The target is an RNA polymerase sigma factor from Halolactibacillus.

Target sequence: MLQVINITTEVVTIEALAIQETALDIKDVFNYYHEMVYIAKRIVYDYQKAEDVVQDALIKAMRSYQHLKEPDKLKAWFRTIVIRTAIDLKRREKKKEMVSFDALLEQGIEHYYCDDSVEQSVNFHYTCREVQSLMDQLSPKLRQVISLKYVEDYSDQQIADALGISLSAAKTRIHRARKQLLDLRETE

Starting minibinder sequence: MSEYEKAKAEHEAVKVKFLEAAQKTFARLRSGKGMDPKAQKLILEYDKEMKVLREKMRALRAAQ

Here is the predicted structure of the unmutated complex.
């Protein structure tokens, strides 16, 4: 009698969980999507980028579902993935801006010593003069680092050695110089 | 219909398909059945298509 009751209760519990899982999940992803796009937008400040974040997070969540220990925590677990993905996107976008600007600086500095510099680049109307003007607005310390990097073609380690600072400190100073140049260009 | 509005409408249609496939995949994962390889392929194709459409929309808006 006790064995039959325990088996019946267990079967009913398993069936109720299966029915609940099937019935309750049909709209959950649509509800999570809207809310998570809102959360992501507060980090990346762009609706289309926020949609990129949530899509990437959904794919990550599906691939790593085995790491979710408690199915009832799905929303909170997914939110953590969304926030982390948004922060990573924001970091990558800052890095892309610096890499794109680095290429422009190299082009501008390279043409500083050449009279007939750019005949085919219609999408960039930068001249050596424009790059020099941005550099003149830097503090002398930051300008020195940019000159070593782009004029003297020093590696980050060579800059550290030349300035008598750590590699980490040299990378930080180079980053600050690039960021200030990018900010100055955007205000022009 | 402008090119931007056409791309936006296309994007919304693919988004619905993406979210439906994701919903079914989570239901399957929650029941312990694992990912369906066909559903996984569709989800990745929809993701790529939406990203292309968002890039196109951004380019069209920047041309204004």
């Amino acid at each position: 009698m006790l064995q039959v009751i325990n088996i019946t209760t267990e079967v009913v519990t398993i069936e109720a969980l299966a029915i609940q899982e099937t019935a309750l999940d049909i709209k959950d992803v649509f509800n999570y999507y809207h809310e998570m796009v809102y959360i992501a937008k507060r980090i990346v400040y762009d609706y289309q980028k926020a949609e990129d974040v949530v899509q990437d997070a959904l794919i990550k969540a599906m691939r790593s579902y085995q790491h979710l220990k408690e199915p009832d925590k799905l929303k909170a677990w997914f939110r953590t993935i969304v926030i982390r993905t948004a922060i990573d996107l924001k970091r990558r976008e800052k890095k892309k801006e610096m890499v794109s600007f680095d290429a422009l600086l190299e082009q501008g500095i390279e043409h500083y010593y050449c009279d007939d510099s750019v005949e085919q680049s219609v999408n960039f109307h930068y001249t050596c003069r424009e790059v020099q003007s941005l550099m003149d607005q830097l503090s002398p310390k930051l300008r020195q680092v940019i000159s070593l990097k782009y004029v003297e073609d020093y590696s980050d380690q060579q800059i550290a050695d030349a300035l008598g600072i750590s590699l980490s400190a040299a990378k930080t100073r180079i980053h600050r110089a690039r960021k200030q140049l990018l900010d100055l260009r955007e205000t022009e | 219909m402008s090119e931007y509005e056409k791309a936006k409408a296309e994007h919304e249609a693919v988004k619905v398909k993406f979210l439906e496939a994701a919903q079914k995949t989570f239901a399957r994962l929650r029941s312990g059945k694992g990912m369906d390889p066909k559903a996984q392929k569709l989800i990745l194709e929809y993701d790529k298509e939406m990203k292309v459409l968002r890039e196109k929309m951004r380019a069209l808006r920047a041309a204004q």

All structures and binding outcomes described here are computed predictions, not measurements.

## Mutant 1: L29V, R30K

In binder helix 1, Leu29 rests against target Met62 and Tyr65, while Arg30 only grazes the target. Once L29V and R30K are introduced, the predicted interaction weakens sharply. Val29 keeps target Tyr65 but loses Met62, and Lys30 has no stable partner. Valine may be too short to span this hydrophobic patch.

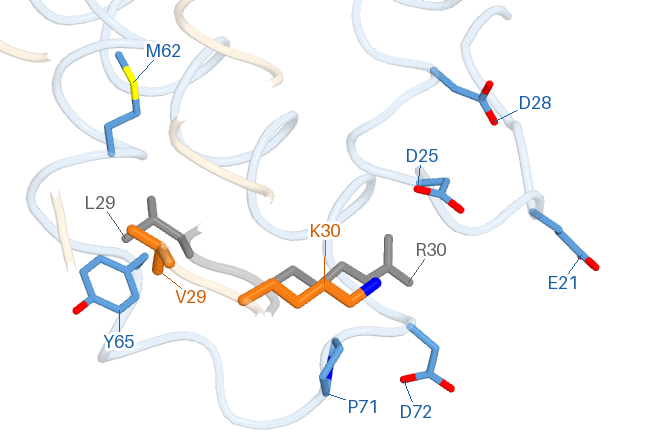
L29V and R30K near target Met62 and Tyr65, with old side chains gray, new ones orange and target residues blue. Each close-up shows one of several predicted models, with close polar atoms joined by dashes; the text counts only contacts that most of the models share.

## Mutant 2: R54K, M57Q

In binder helix 2, Arg54 touches target Gln48 and Glu51, salt-bridges Asp52 and hydrogen-bonds Gln55; binder Met57 brushes target Gln48. The R54K, M57Q mutant should bind less tightly than the parent sequence. The binder shifts, with Lys54 pairing with target Asp56 and Gln57 bonding to target Gln55. Lysine probably cannot reproduce the network made by arginine's broad guanidinium group.

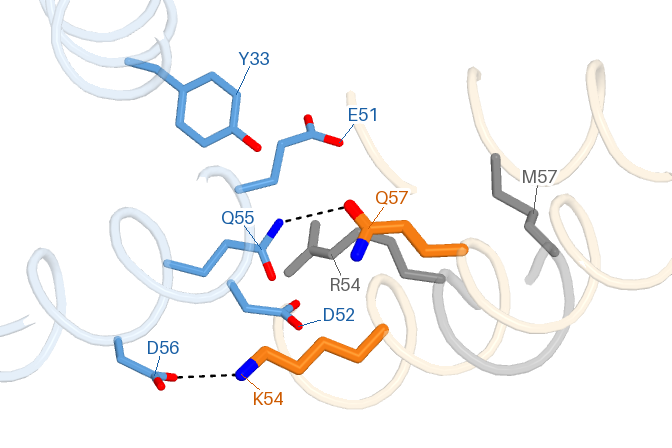
R54K and M57Q near target Asp52, Gln55 and Asp56, with the old binder overlaid on the new pose.

## Mutant 3: Y4Q, Q23E, R30L

Binder Gln23, in helix 1, touches target Ile26 and Val29 and hydrogen-bonds the Ile26 backbone; binder Tyr4 and Arg30 make marginal contact. These changes give a large predicted regression from the parent sequence. The pose moves, Glu23 meets target Val29 and Phe30 without that bond, and binder Phe26 leaves target Tyr65. A negative charge may suit this nonpolar surface poorly, though Q23E is not tested alone.

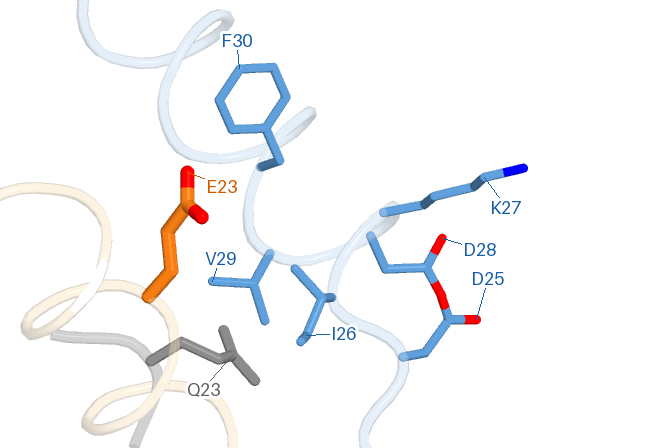
Q23E beside target Ile26, Val29 and Phe30.

## Mutant 4: M35L, Q40E

Met35, in the binder's loop, lies against target Met62, while Gln40 in helix 2 has no lasting contact. Carrying M35L and Q40E, the binder is predicted to attach more firmly. Leu35 covers target Met62 and Arg63, and Glu40 forms a salt bridge with that arginine. Packing and charge pairing may both contribute. Both changes enter the parent sequence.

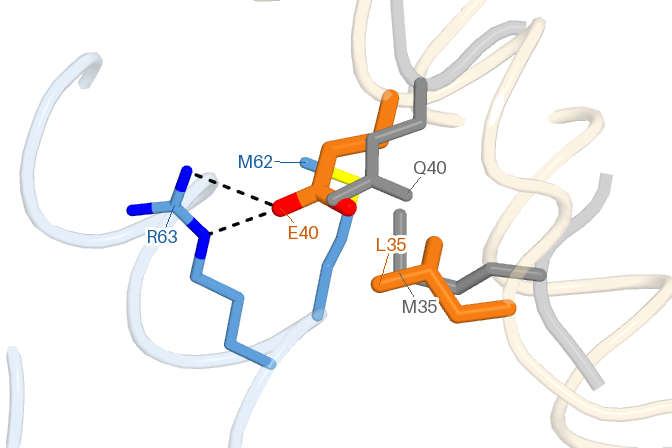
M35L and Q40E beside target Met62 and Arg63.

## Mutant 5: F26M, R30N, R58D

Binder Phe26, in helix 1, sits among target Leu58, Ala61, Met62 and Tyr65; binder Arg30 and Arg58 are peripheral. With these changes, binding is expected to decrease relative to the parent sequence. Met26 gains target Leu74 but loses Leu58 and Ala61, suggesting that it fills the site less well than a ring. Asn30 hydrogen-bonds target Tyr65, while binder Arg54 loses its bond to target Gln55.

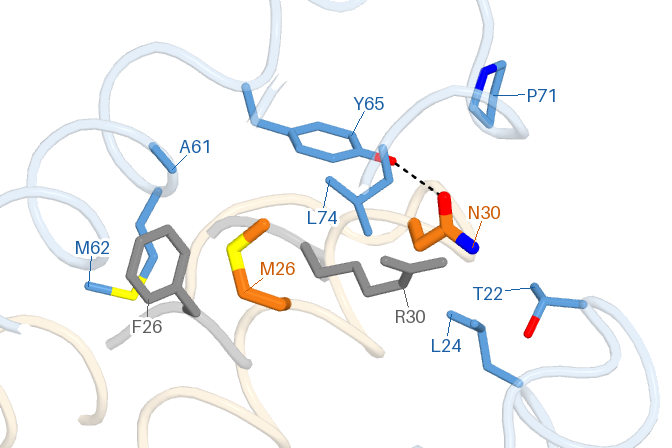
F26M and R30N near target Ala61, Met62, Tyr65 and Leu74.

## Mutant 6: L19I, E20F, F26L

Along binder helix 1, Leu19 contacts target Phe30 and Tyr33, Glu20 skims target Phe30, and Phe26 occupies the site around target Met62. With all three replaced, the modelled interaction weakens greatly. In a shifted pose, Ile19 keeps its partners and Phe20 gains nonpolar contacts, but Leu26 holds only target Leu58 and Leu74. The added packing apparently cannot offset the disruption around binder position 26.

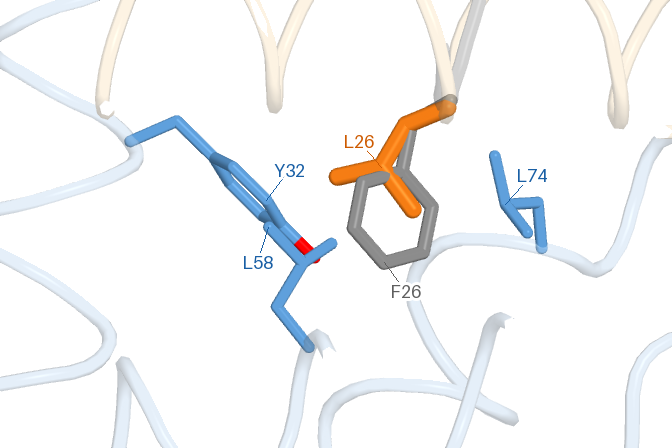
F26L near target Leu58 and Leu74, with the old binder overlaid on the new pose.

## Mutant 7: A27N, M50L

Binder Ala27, in helix 1, lightly touches target Ile26, and Met50, in helix 2, leans on target Gln55. The A27N, M50L mutant is predicted to bind more tightly than the parent sequence. Asn27 only grazes target Glu21, Leu50 keeps target Gln55, and binder Lys51 gains target Asp52. These small differences do not clearly explain the gain. Both changes are carried forward.

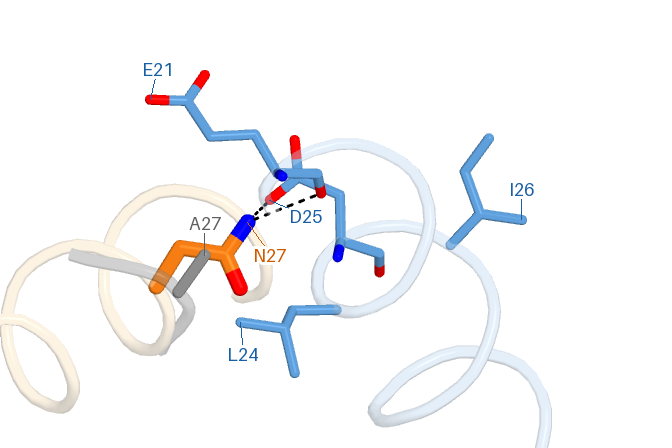
A27N near target Glu21, Leu24 and Ile26.

## Mutant 8: H11V, A22Y, R58Y

Binder His11 and Ala22, in helix 1, scarcely reach the target, while Arg58, in helix 2, now salt-bridges target Asp46 and hydrogen-bonds Gln48. The computed result is a regression from the parent sequence. Tyr22 meets target Val29, Leu58 and Met62, while binder Phe26 loses target Leu58, Ala61 and Met62, suggesting that the rings compete for space. Binder Tyr58 also gives up the salt bridge.

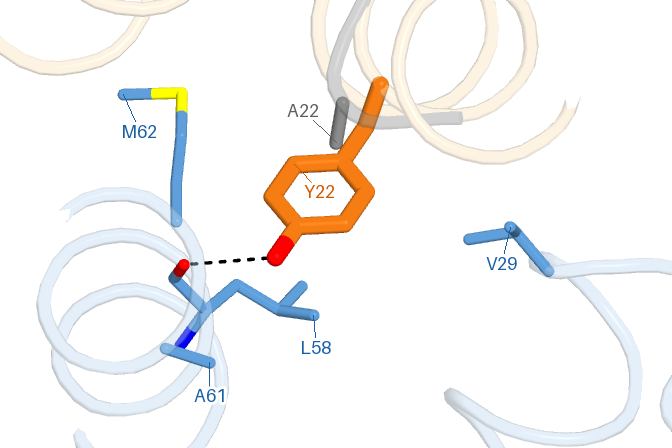
A22Y among target Val29, Leu58, Ala61 and Met62.

## Mutant 9: E40D, R58Y

Binder Glu40 touches target Met62 and pairs with Arg63; binder Arg58 pairs with target Asp46. Carrying E40D and R58Y, the binder is expected to attach less firmly. Asp40 keeps its salt bridge, but both it and binder Leu35 lose target Met62, and Tyr58 merely brushes target Gln48. Either the shorter acid or the missing positive charge could be responsible.

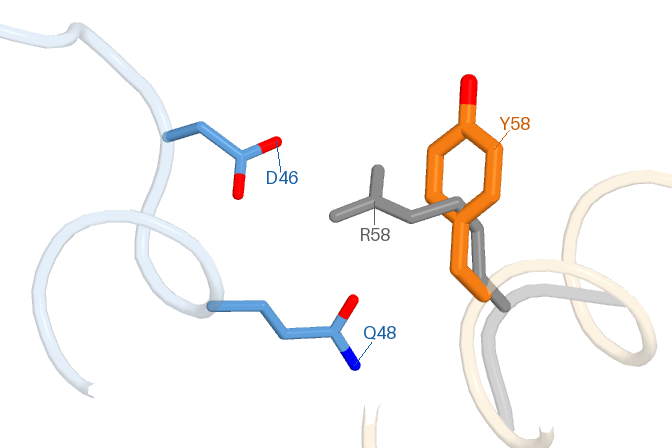
R58Y near target Asp46 and Gln48.

## Mutant 10: K38E, R54K

In binder helix 2, Lys38 has no regular partner, whereas Arg54 bridges target Glu51 and Asp52 and hydrogen-bonds Gln55. With K38E and R54K, binding is expected to fall below that of the parent sequence. Lys54 retains target Gln48 and Asp52 but loses Glu51 and Gln55. Since Glu38 stays off the interface, the reduced polar network is the likelier cause.

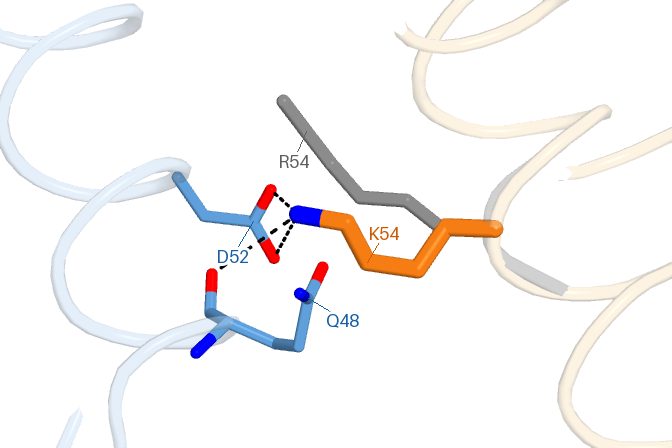
R54K near target Gln48 and Asp52, with the old binder overlaid on the new pose.

## Mutant 11: L29A, E40D

Binder Leu29 and Glu40 both lie against target Met62. Once L29A and E40D are introduced, the predicted interaction weakens markedly. Ala29 still touches target Tyr65 and Asp40 still pairs with target Arg63, but neither reaches Met62, and binder Leu35 loses it too. Uncovering this methionine probably sacrifices hydrophobic burial.

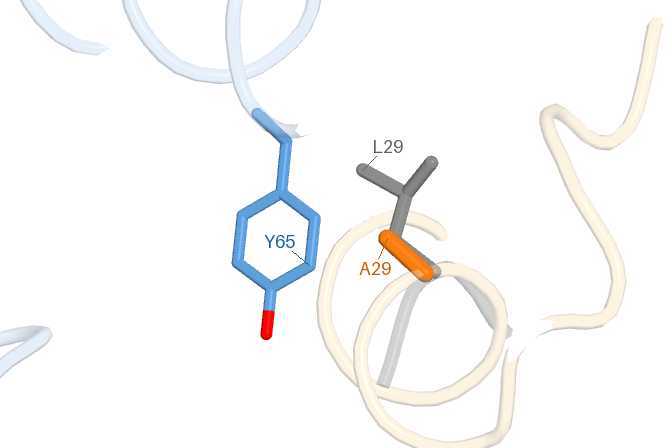
L29A beside target Tyr65, with the old binder overlaid on the new pose.

## Mutant 12: L19F, K51H

Binder Leu19 nestles against target Phe30 and Tyr33, and Lys51, in helix 2, salt-bridges target Asp56. The L19F, K51H mutant is predicted to bind far less tightly than the parent sequence. Phe19 adds target Leu58, but binder Lys15 loses target Tyr33, and His51 replaces the salt bridge with a hydrogen bond. Crowding and lost charge pairing are both plausible causes.

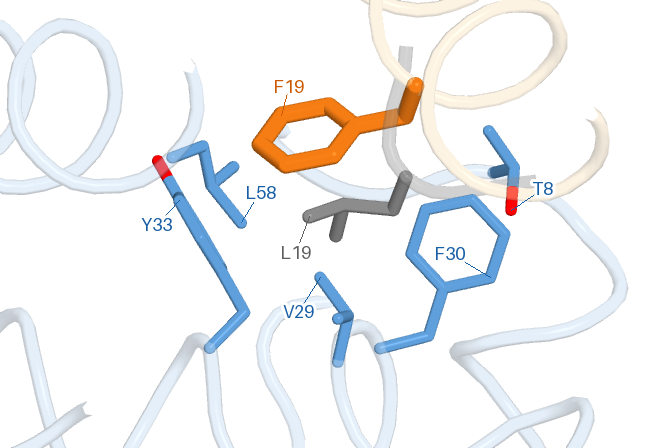
L19F among target Phe30, Tyr33 and Leu58.

## Mutant 13: K24E, R30M, R58K

Binder Lys24, in helix 1, makes no persistent contact, Arg30 skims target Asp28 and Tyr65, and Arg58 engages target Asp46 and Gln48. The prediction is essentially no change from the parent sequence, which is retained. Met30 settles against target Asp25 and Tyr65, while Lys58 loses the salt bridge. The gain and loss may cancel.

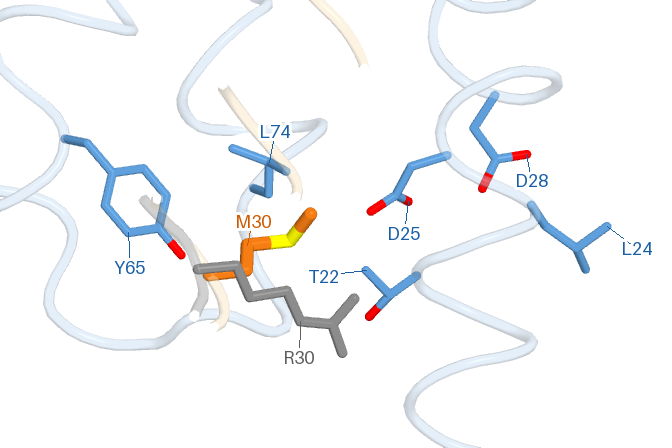
R30M near target Asp25, Asp28 and Tyr65.

## Mutant 14: L29F, R54I

Binder Leu29 spans target Met62 and Tyr65, and Arg54 links target Glu51, Asp52 and Gln55. Carrying L29F and R54I, the binder is predicted to attach much less firmly. Phe29 keeps both partners, but Ile54 touches only target Gln48. A nonpolar residue likely suits this acidic patch poorly, although the bulk of Phe29 may also matter.

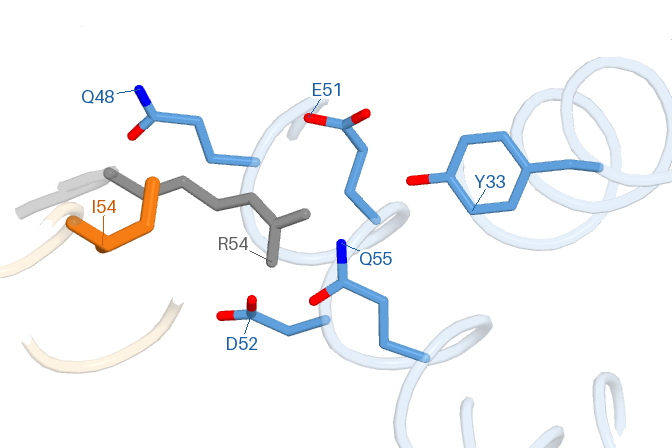
R54I near target Gln48, Glu51, Asp52 and Gln55.

## Mutant 15: A9I, Q23M, R30M

In binder helix 1, Ala9 lies off the interface, Gln23 now touches target Val29 and bonds to its backbone, and Arg30 remains peripheral. With these changes, binding is expected to increase relative to the parent sequence. Met23 lies along target Leu24, Asp25, Ile26 and Val29, and Met30 meets target Thr22, Leu24, Tyr65 and Leu74. Binder Asn27 gains a hydrogen bond to the target's Leu24 backbone, while Ile9 stays clear. The flexible methionines may jointly secure this target loop, though no change is isolated. All three are kept.

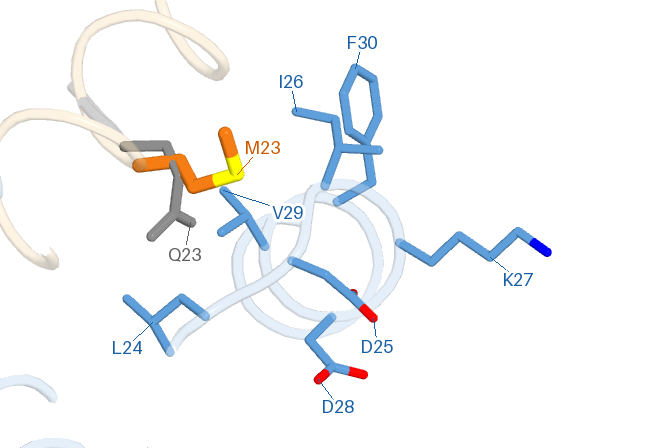
Q23M beside target Leu24, Asp25, Ile26 and Val29.

## What the predictions favor

The best design combines A9I, Q23M, A27N, R30M, M35L, Q40E and M50L, and is predicted to bind far better than the start.

Final sequence: MSEYEKAKIEHEAVKVKFLEAAMKTFNRLMSGKGLDPKAEKLILEYDKELKVLREKMRALRAAQ

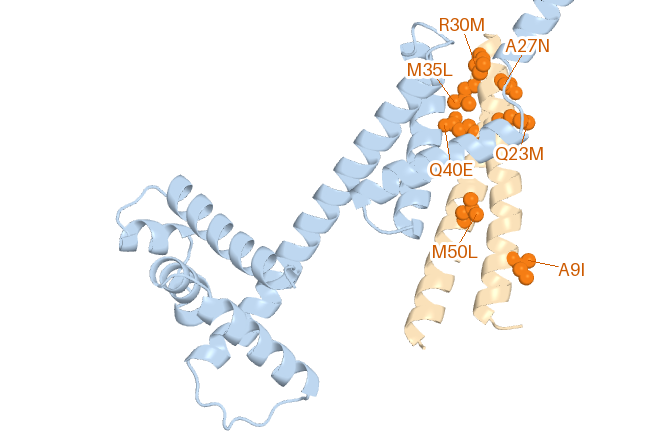
The final complex, with the target pale blue, the binder pale orange and side chains that differ from the start as orange spheres.

The predictions favor a closely fitted hydrophobic face on binder helix 1. Leu19 meets target Phe30 and Tyr33, and aromatic Phe26 fills the site between target Leu58 and Tyr65. Leu29, joined by Leu35 from the loop, covers target Met62. Flexible, nonpolar Met23 and Met30 engage the target loop around Leu24, where binder Asn27 supplies a hydrogen bond.

On helix 2, they favor long side chains of complementary charge: Glu40 for target Arg63, Lys51 for target Asp56, and Arg54 for target Glu51, Asp52 and the neighboring Gln55.

Because changes always come in groups, the cautions are inferences. Designs fare worse when they replace binder Leu19, Phe26, Leu29 or Arg54, shorten Glu40, remove the charge of Lys51, or put an acid at position 23 or a bulky ring at position 22. New contacts appear to help most when they leave the existing hydrophobic packing and charge pairs intact.